The target is a GIY-YIG nuclease family protein.

Target sequence: MTAPAIVRPIPAPVPEGQDAQLRERLAGPAPGPMGERLVLLHFRGRRTGRDLEVIAGLHRLGDGLFIATGSRWRHNFAGGAHAAMTWRGRRRPVELRLVDSFDRTVAGYTHLINEYGRAGAERRLGITINVDRAPTDEEVRDAVRRCGLSLVEVRLEEESV

Starting minibinder sequence: GNWIEVDIKKELFEKFLKYVEEVAEDAKLKLDIFPGKDYVKVIFSATPETEDPDFTLVQAFALLYQKLKRRVKNPEDVKIKYKKQ

Predicted starting complex, target first:
Amino acid sequence: MTAPAIVRPIPAPVPEGQDAQLRERLAGPAPGPMGERLVLLHFRGRRTGRDLEVIAGLHRLGDGLFIATGSRWRHNFAGGAHAAMTWRGRRRPVELRLVDSFDRTVAGYTHLINEYGRAGAERRLGITINVDRAPTDEEVRDAVRRCGLSLVEVRLEEESV
Amino acid sequence: GNWIEVDIKKELFEKFLKYVEEVAEDAKLKLDIFPGKDYVKVIFSATPETEDPDFTLVQAFALLYQKLKRRVKNPEDVKIKYKKQ
Repeated sequence: MTAPAIVRPIPAPVPEGQDAQLRERLAGPAPGPMGERLVLLHFRGRRTGRDLEVIAGLHRLGDGLFIATGSRWRHNFAGGAHAAMTWRGRRRPVELRLVDSFDRTVAGYTHLINEYGRAGAERRLGITINVDRAPTDEEVRDAVRRCGLSLVEVRLEEESV
Repeated sequence: GNWIEVDIKKELFEKFLKYVEEVAEDAKLKLDIFPGKDYVKVIFSATPETEDPDFTLVQAFALLYQKLKRRVKNPEDVKIKYKKQ
């Protein structure tokens, strides 16, 4: 039995202190270039009511902004939800909406994998690619289906006048 | 600056070399290779081209852990350390 071409691995250990340092830098006034592609999401869990802050990767697909994730917290955004996002050192209101189209999700991941290459996709999408080539369309479809790879659409909300 | 040290059992080094090089190239990290008697020591460090060096090294550490450390049966075959200056 051959291992799947794409898996979502258990997270690696984070070197001591690095998670806190990353969060502090992202929340600060000058996060540097990483603040373009990493964000803090601030939302309330629907089931628990607990306030959550997560680090997530921000990706461009066409003119849209998306979070790529397979984590259970993505379900808080089914049907859309208001939240806040710290991006480029600024906390701003957003609507986060889980993409519910399987085909849109597959197309998005396929595009990002091709754009980033294997090591780049592994680094930025939280996946492991077990083949020494670009994954096929069916291999991406399998991963989305099996691992729950998802996209969350980000819409920036305007402030009140 | 910070760096990553990887000690790879000599007989396994060729197996992992392509991936080691791929990680360094993608992240624009410097790769130094020091063959030893039982281990090959590989050092990943930042260059002037490395975007957000400390964060990039943390990401590279995670990748190397996933694709090297977790893929050996004997934990002594691959040792990975994150080093601070």

Nothing here comes from a binding measurement; every structure and effect is a prediction.

## Design 1: positions 4 and 59

For the variant with isoleucine 4 to valine and glutamine 59 to glutamate, the predicted strength of binding grew. The binder's Gln59 had hydrogen bonded to the target's Arg123, whereas the negatively charged Glu59 formed salt bridges with Arg123 and Arg37, displacing the binder's Glu51 as Arg37's partner. Position 4 stayed off the interface, making glutamate the likelier contributor. This became the template, the best design so far and the base for further mutations.

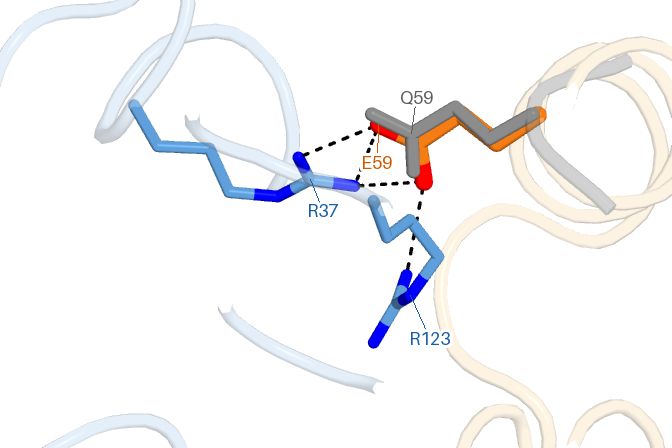
Glutamine 59 to glutamate, with the old side chain in gray, the new one in orange and the target's Arg37 and Arg123 in blue. Only one of the repeated predictions is pictured each time, with dashes for its possible hydrogen bonds; the description keeps to bonds found in a majority of the models.

## Design 2: position 71

Following arginine 71 to asparagine, predicted binding was greatly enhanced. Arg71, on the binder's second helix, had hydrogen bonded to the target's Asn130, while Asn71 found no lasting partner. Elsewhere, the binder's Asp26 gained a salt bridge to the target's Arg124, and its Phe61 reached the target's Val14. Shedding a positive charge may suit this arginine-rich surface, though the local contacts don't explain the gain. This became the template.

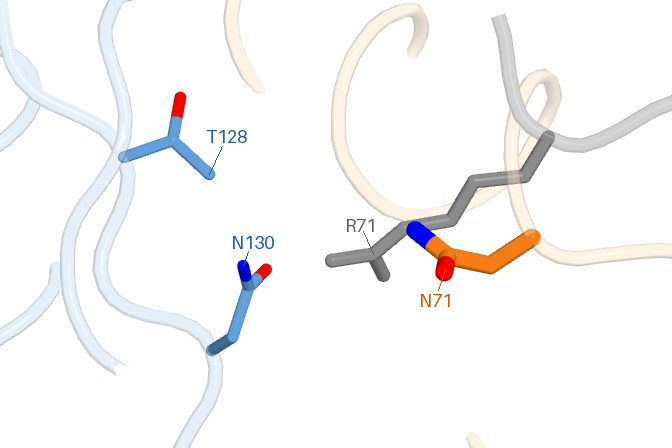
Arginine 71 to asparagine, beside the target's Thr128 and Asn130.

## Design 3: positions 51, 52 and 55

With glutamate 51 to arginine, aspartate 52 to glutamate and phenylalanine 55 to methionine, the binder was expected to bind much less tightly. Arg51 still touched the target's Pro33, and Met55 its Leu22 and Met34. Glu52 kept the salt bridge to the target's Arg25 but lost aspartate's hydrogen bond to the Met34 backbone. No single mutation could be blamed, and the template stayed.

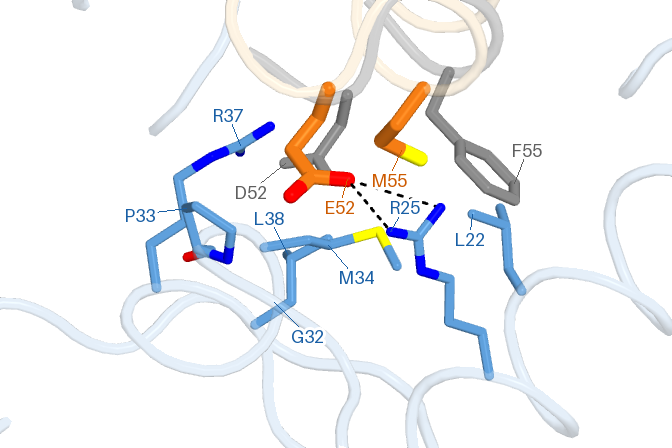
Aspartate 52 to glutamate and phenylalanine 55 to methionine, near the target's Leu22, Arg25 and Met34.

## Design 4: positions 10, 59 and 68

Lysine 10 to arginine, glutamate 59 to glutamine and leucine 68 to alanine left predicted binding about unchanged. Binder positions 10 and 68 had no stable contact either way. Gln59 traded the salt bridges for a hydrogen bond to the target's Arg123, while the binder's Glu51 reclaimed the target's Arg37, perhaps compensating. The template was kept.

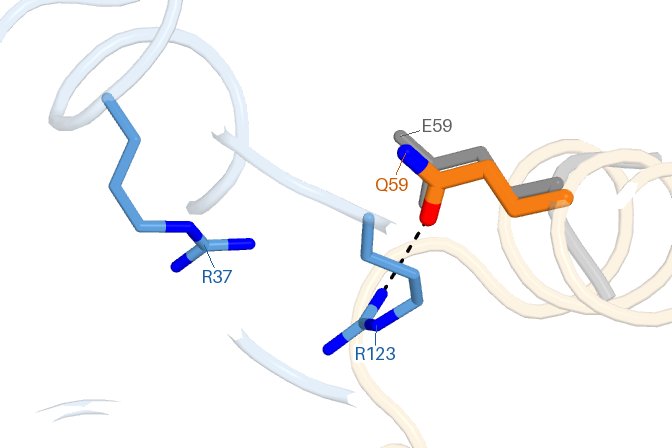
Glutamate 59 to glutamine, facing the target's Arg37 and Arg123.

## Design 5: position 52

For the aspartate 52 to glutamate variant, the computed strength of binding shrank. This binder loop residue still paired with the target's Arg25, but lost its contact with Pro33 and its hydrogen bond to the Met34 backbone. The shorter aspartate probably placed its carboxylate where it could serve both arginine and backbone. The template kept Asp52.

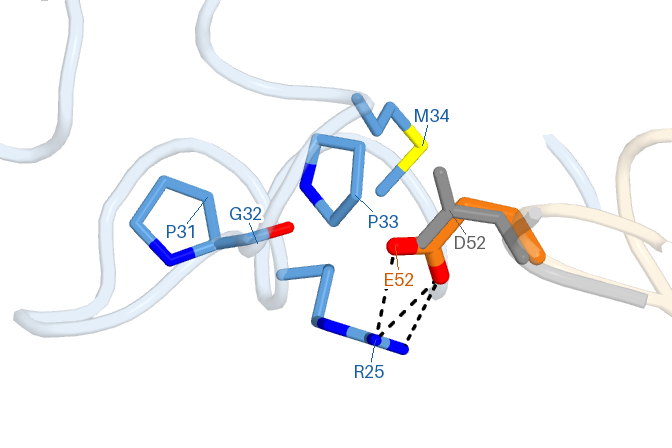
Aspartate 52 to glutamate, beside the target's Arg25, Pro33 and Met34.

## Design 6: positions 51, 59 and 67

Following glutamate 51 to aspartate, glutamate 59 to valine and lysine 67 to glutamine, modelled binding was reduced. Asp51 stayed against the target's Pro33, but Val59 could not form salt bridges. Gln67 replaced lysine's bridge to the target's Glu122 with hydrogen bonds to Glu122 and Arg118. Lost charge pairing may have outweighed relief from the repulsion between lysine and Arg118. The template stood.

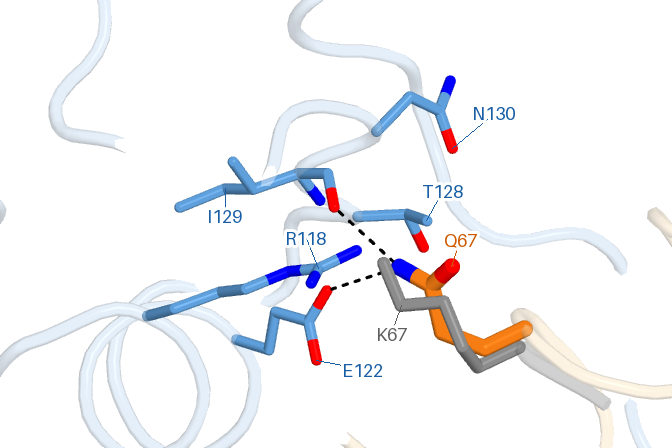
Lysine 67 to glutamine, near the target's Arg118, Glu122 and Ile129.

## Design 7: positions 55 and 63

With phenylalanine 55 to methionine and leucine 63 to lysine, the binder was expected to bind far less tightly. Phe55 had rested against the target's Leu22 and Met34, and Leu63 against its Glu122 and Arg123. The variant could not be placed reliably, so its contacts are unknown. Losing the ring or putting a positive charge beside Arg123 could each have hurt. Neither mutation was kept.

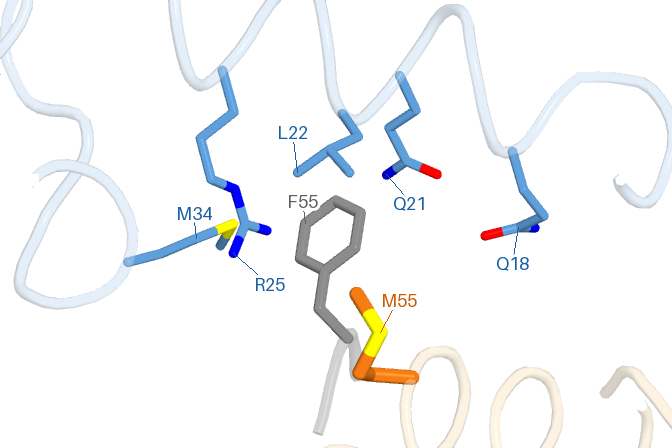
Phenylalanine 55 to methionine, with the target's Leu22, Arg25 and Met34.

## Design 8: positions 52 and 58

Aspartate 52 to arginine and valine 58 to methionine sharply weakened predicted binding. Arg52 put a positive charge beside the target's Arg25, where a salt bridge had been, and lost the hydrogen bond to its Met34 backbone. Met58 touched the target's Val14 and Gln18 but no longer Pro15. Charge repulsion seemed the likelier cause, and both mutations were dropped.

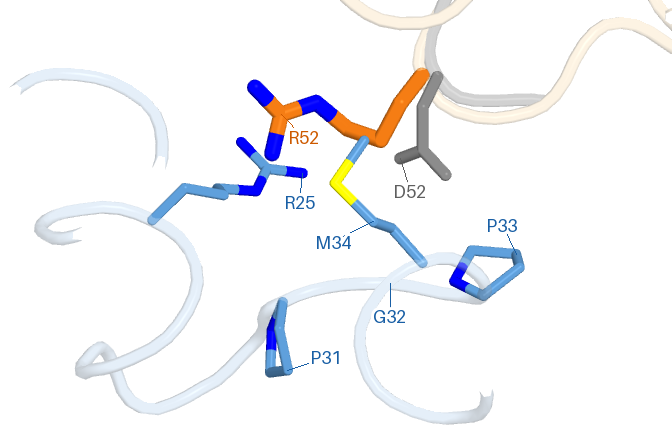
Aspartate 52 to arginine, beside the target's Arg25 and Met34.

## Design 9: position 66

For the glutamine 66 to asparagine variant, the predicted strength of binding held about steady. The shorter amide no longer reached the target's Thr128 but still touched Pro9 and hydrogen bonded to the Ile10 backbone, suggesting that either length would do. The template was unchanged.

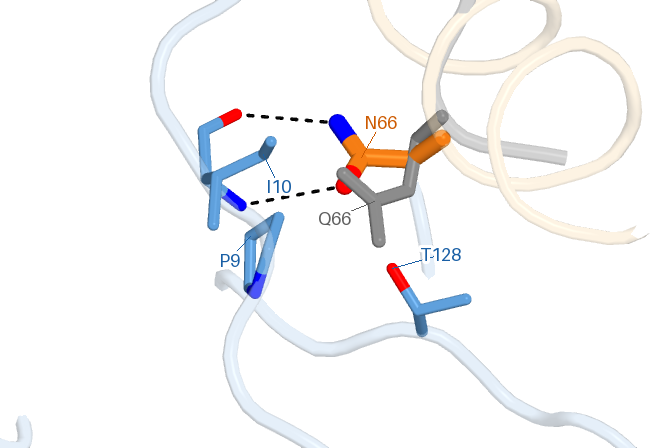
Glutamine 66 to asparagine, near the target's Pro9, Ile10 and Thr128.

## Design 10: positions 22, 59 and 84

Following glutamate 22 to tyrosine, glutamate 59 to leucine and lysine 84 to asparagine, computed binding was greatly reduced. Tyr22 lay against the target's Arg118 and hydrogen bonded to its Ala119 backbone, but the salt bridge to Arg118 was gone. Leu59 likewise gave up its bridges, while position 84 had only grazed the target. Removing acids that faced arginines probably cost the most, and the template stayed.

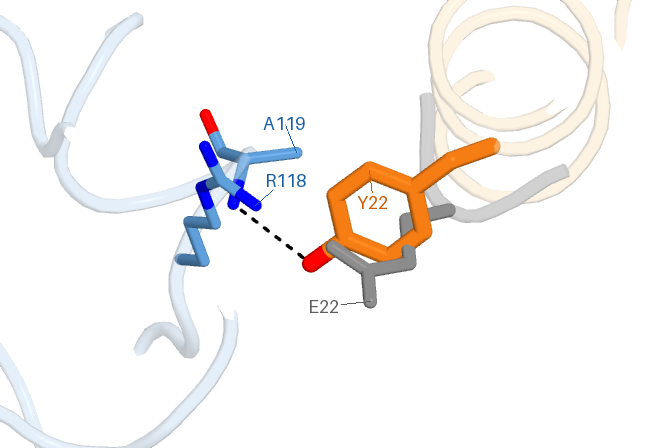
Glutamate 22 to tyrosine, against the target's Arg118 and Ala119.

## Design 11: positions 52 and 65

With aspartate 52 to glutamate and tyrosine 65 to phenylalanine, the binder was expected to bind less tightly. Phe65 preserved tyrosine's contacts with the target's Ala12 and Pro13, while Glu52 again missed the target's Met34 backbone. Since Glu52 alone had hurt, it could account for this result. Neither mutation was carried forward.

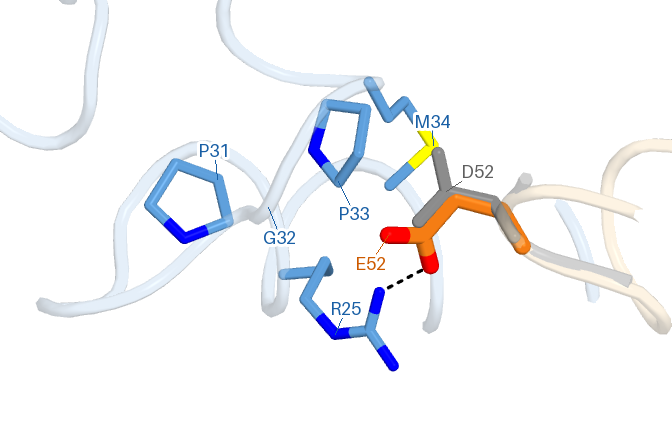
Aspartate 52 to glutamate, with the target's Arg25, Pro33 and Met34.

## Design 12: positions 58 and 63

Valine 58 to threonine and leucine 63 to isoleucine left modelled binding essentially unchanged. Thr58 lost contact with the target's Pro15, but its hydroxyl allowed a hydrogen bond to Gln18. Ile63 stayed against the target's Glu122 and Arg123 and also reached Ala119. These similarly sized replacements seemed tolerated together, but the template remained.

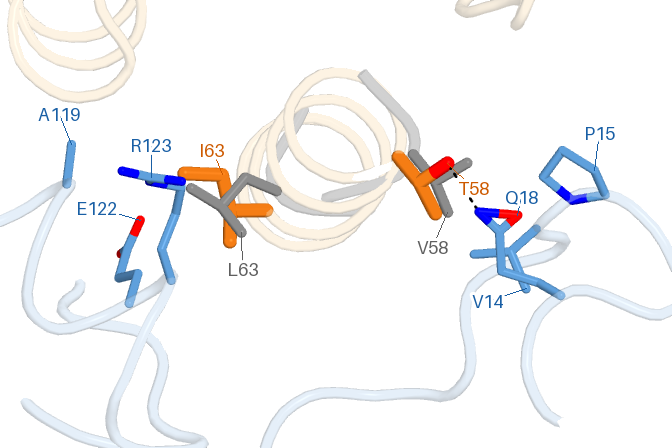
Valine 58 to threonine and leucine 63 to isoleucine, among the target's Pro15, Gln18, Ala119 and Arg123.

## Design 13: positions 66, 70 and 76

For the variant with glutamine 66 to asparagine, arginine 70 to glutamine and glutamate 76 to lysine, the predicted strength of binding grew. Arg70 had hydrogen bonded to the target's backbone at Ile10 and Pro11, whereas Gln70 bonded to its Asn130. Asn66 had made little difference alone and position 76 was off the interface, which pointed to Gln70 without isolating it. This became the template.

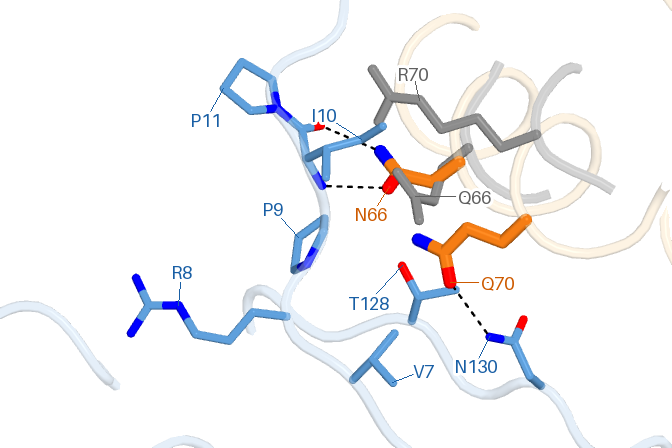
Arginine 70 to glutamine and glutamine 66 to asparagine, near the target's Pro9, Ile10, Pro11 and Asn130.

## Design 14: positions 22, 26 and 82

Following glutamate 22 to lysine, aspartate 26 to glutamate and tyrosine 82 to histidine, predicted binding was steeply reduced. On the binder's first helix, Lys22 lost the salt bridge to the target's Arg118, and Glu26 lost those to Arg123 and Arg124 despite keeping its charge. His82 still touched the target's Pro15, so the broken charge pairs looked the likelier cause. The template stood.

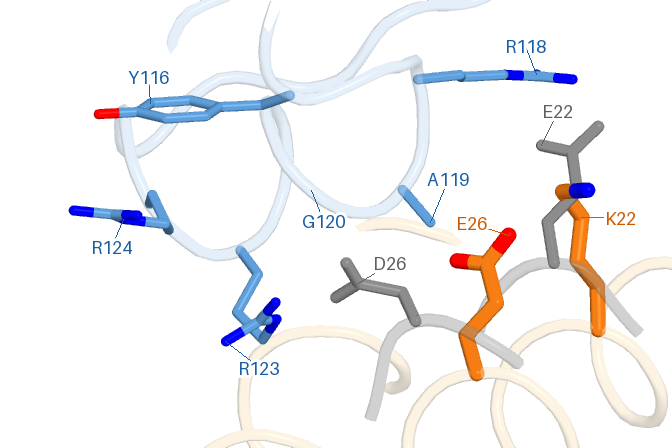
Aspartate 26 to glutamate and glutamate 22 to lysine, facing the target's Arg118, Arg123 and Arg124.

## Design 15: positions 26, 63 and 70

With aspartate 26 to tyrosine, leucine 63 to histidine and glutamine 70 to threonine, the binder was expected to bind less tightly. Tyr26 covered the target's Ala119, Gly120 and Arg123 but formed no salt bridges. His63 added a hydrogen bond to the target's Glu122, and Thr70 switched from its Asn130 to the Ile10 backbone. The new contacts apparently failed to offset the losses, and the mutations were dropped.

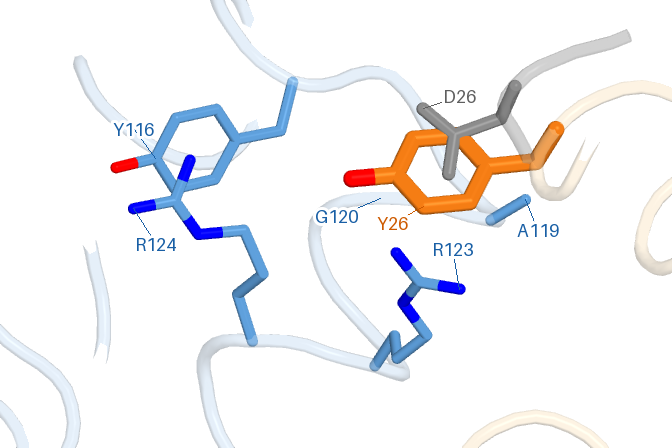
Aspartate 26 to tyrosine, near the target's Ala119, Arg123 and Arg124.

## What the target wants

Design 13 was the best overall, predicted to bind much more tightly than the starting binder. It carried the new residues Val4, Glu59, Asn66, Gln70, Asn71 and Lys76.

Final sequence: GNWVEVDIKKELFEKFLKYVEEVAEDAKLKLDIFPGKDYVKVIFSATPETEDPDFTLVEAFALLYNKLKQNVKNPKDVKIKYKKQ

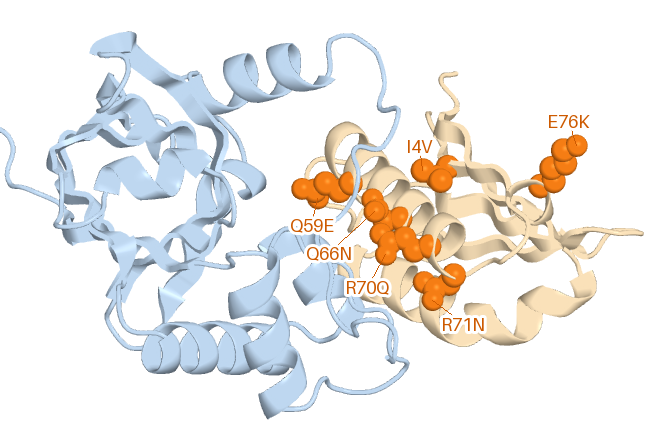
The final complex, with the target in pale blue, the binder in pale orange and side chains that differ from the start as orange spheres.

The predictions favor binder acids facing the target's arginines: Glu22 for Arg118, Asp26 for Arg123 and Arg124, Asp52 for Arg25, and Glu59 for Arg37 and Arg123, though glutamine seemed tolerable at 59. Length matters too, most clearly at 52, where aspartate also reaches the target's backbone.

They also favor keeping the binder's Phe55 against the target's Leu22 and Met34, compact side chains at 58 and aliphatic ones at 63, and rings at 61 and 65 along the target's proline-rich loop. The binder's Lys67 pairs with the target's Glu122, while neutral amides suit 66, 70 and 71, the last two meeting the target's Asn130 in the final model.

The predictions argue most directly against glutamate at binder position 52 and arginine at 71. On the evidence of combined mutations, they also discourage positive charges at 22, 52 or 63, methionine at 55, and trading the interface acids for hydrophobic side chains.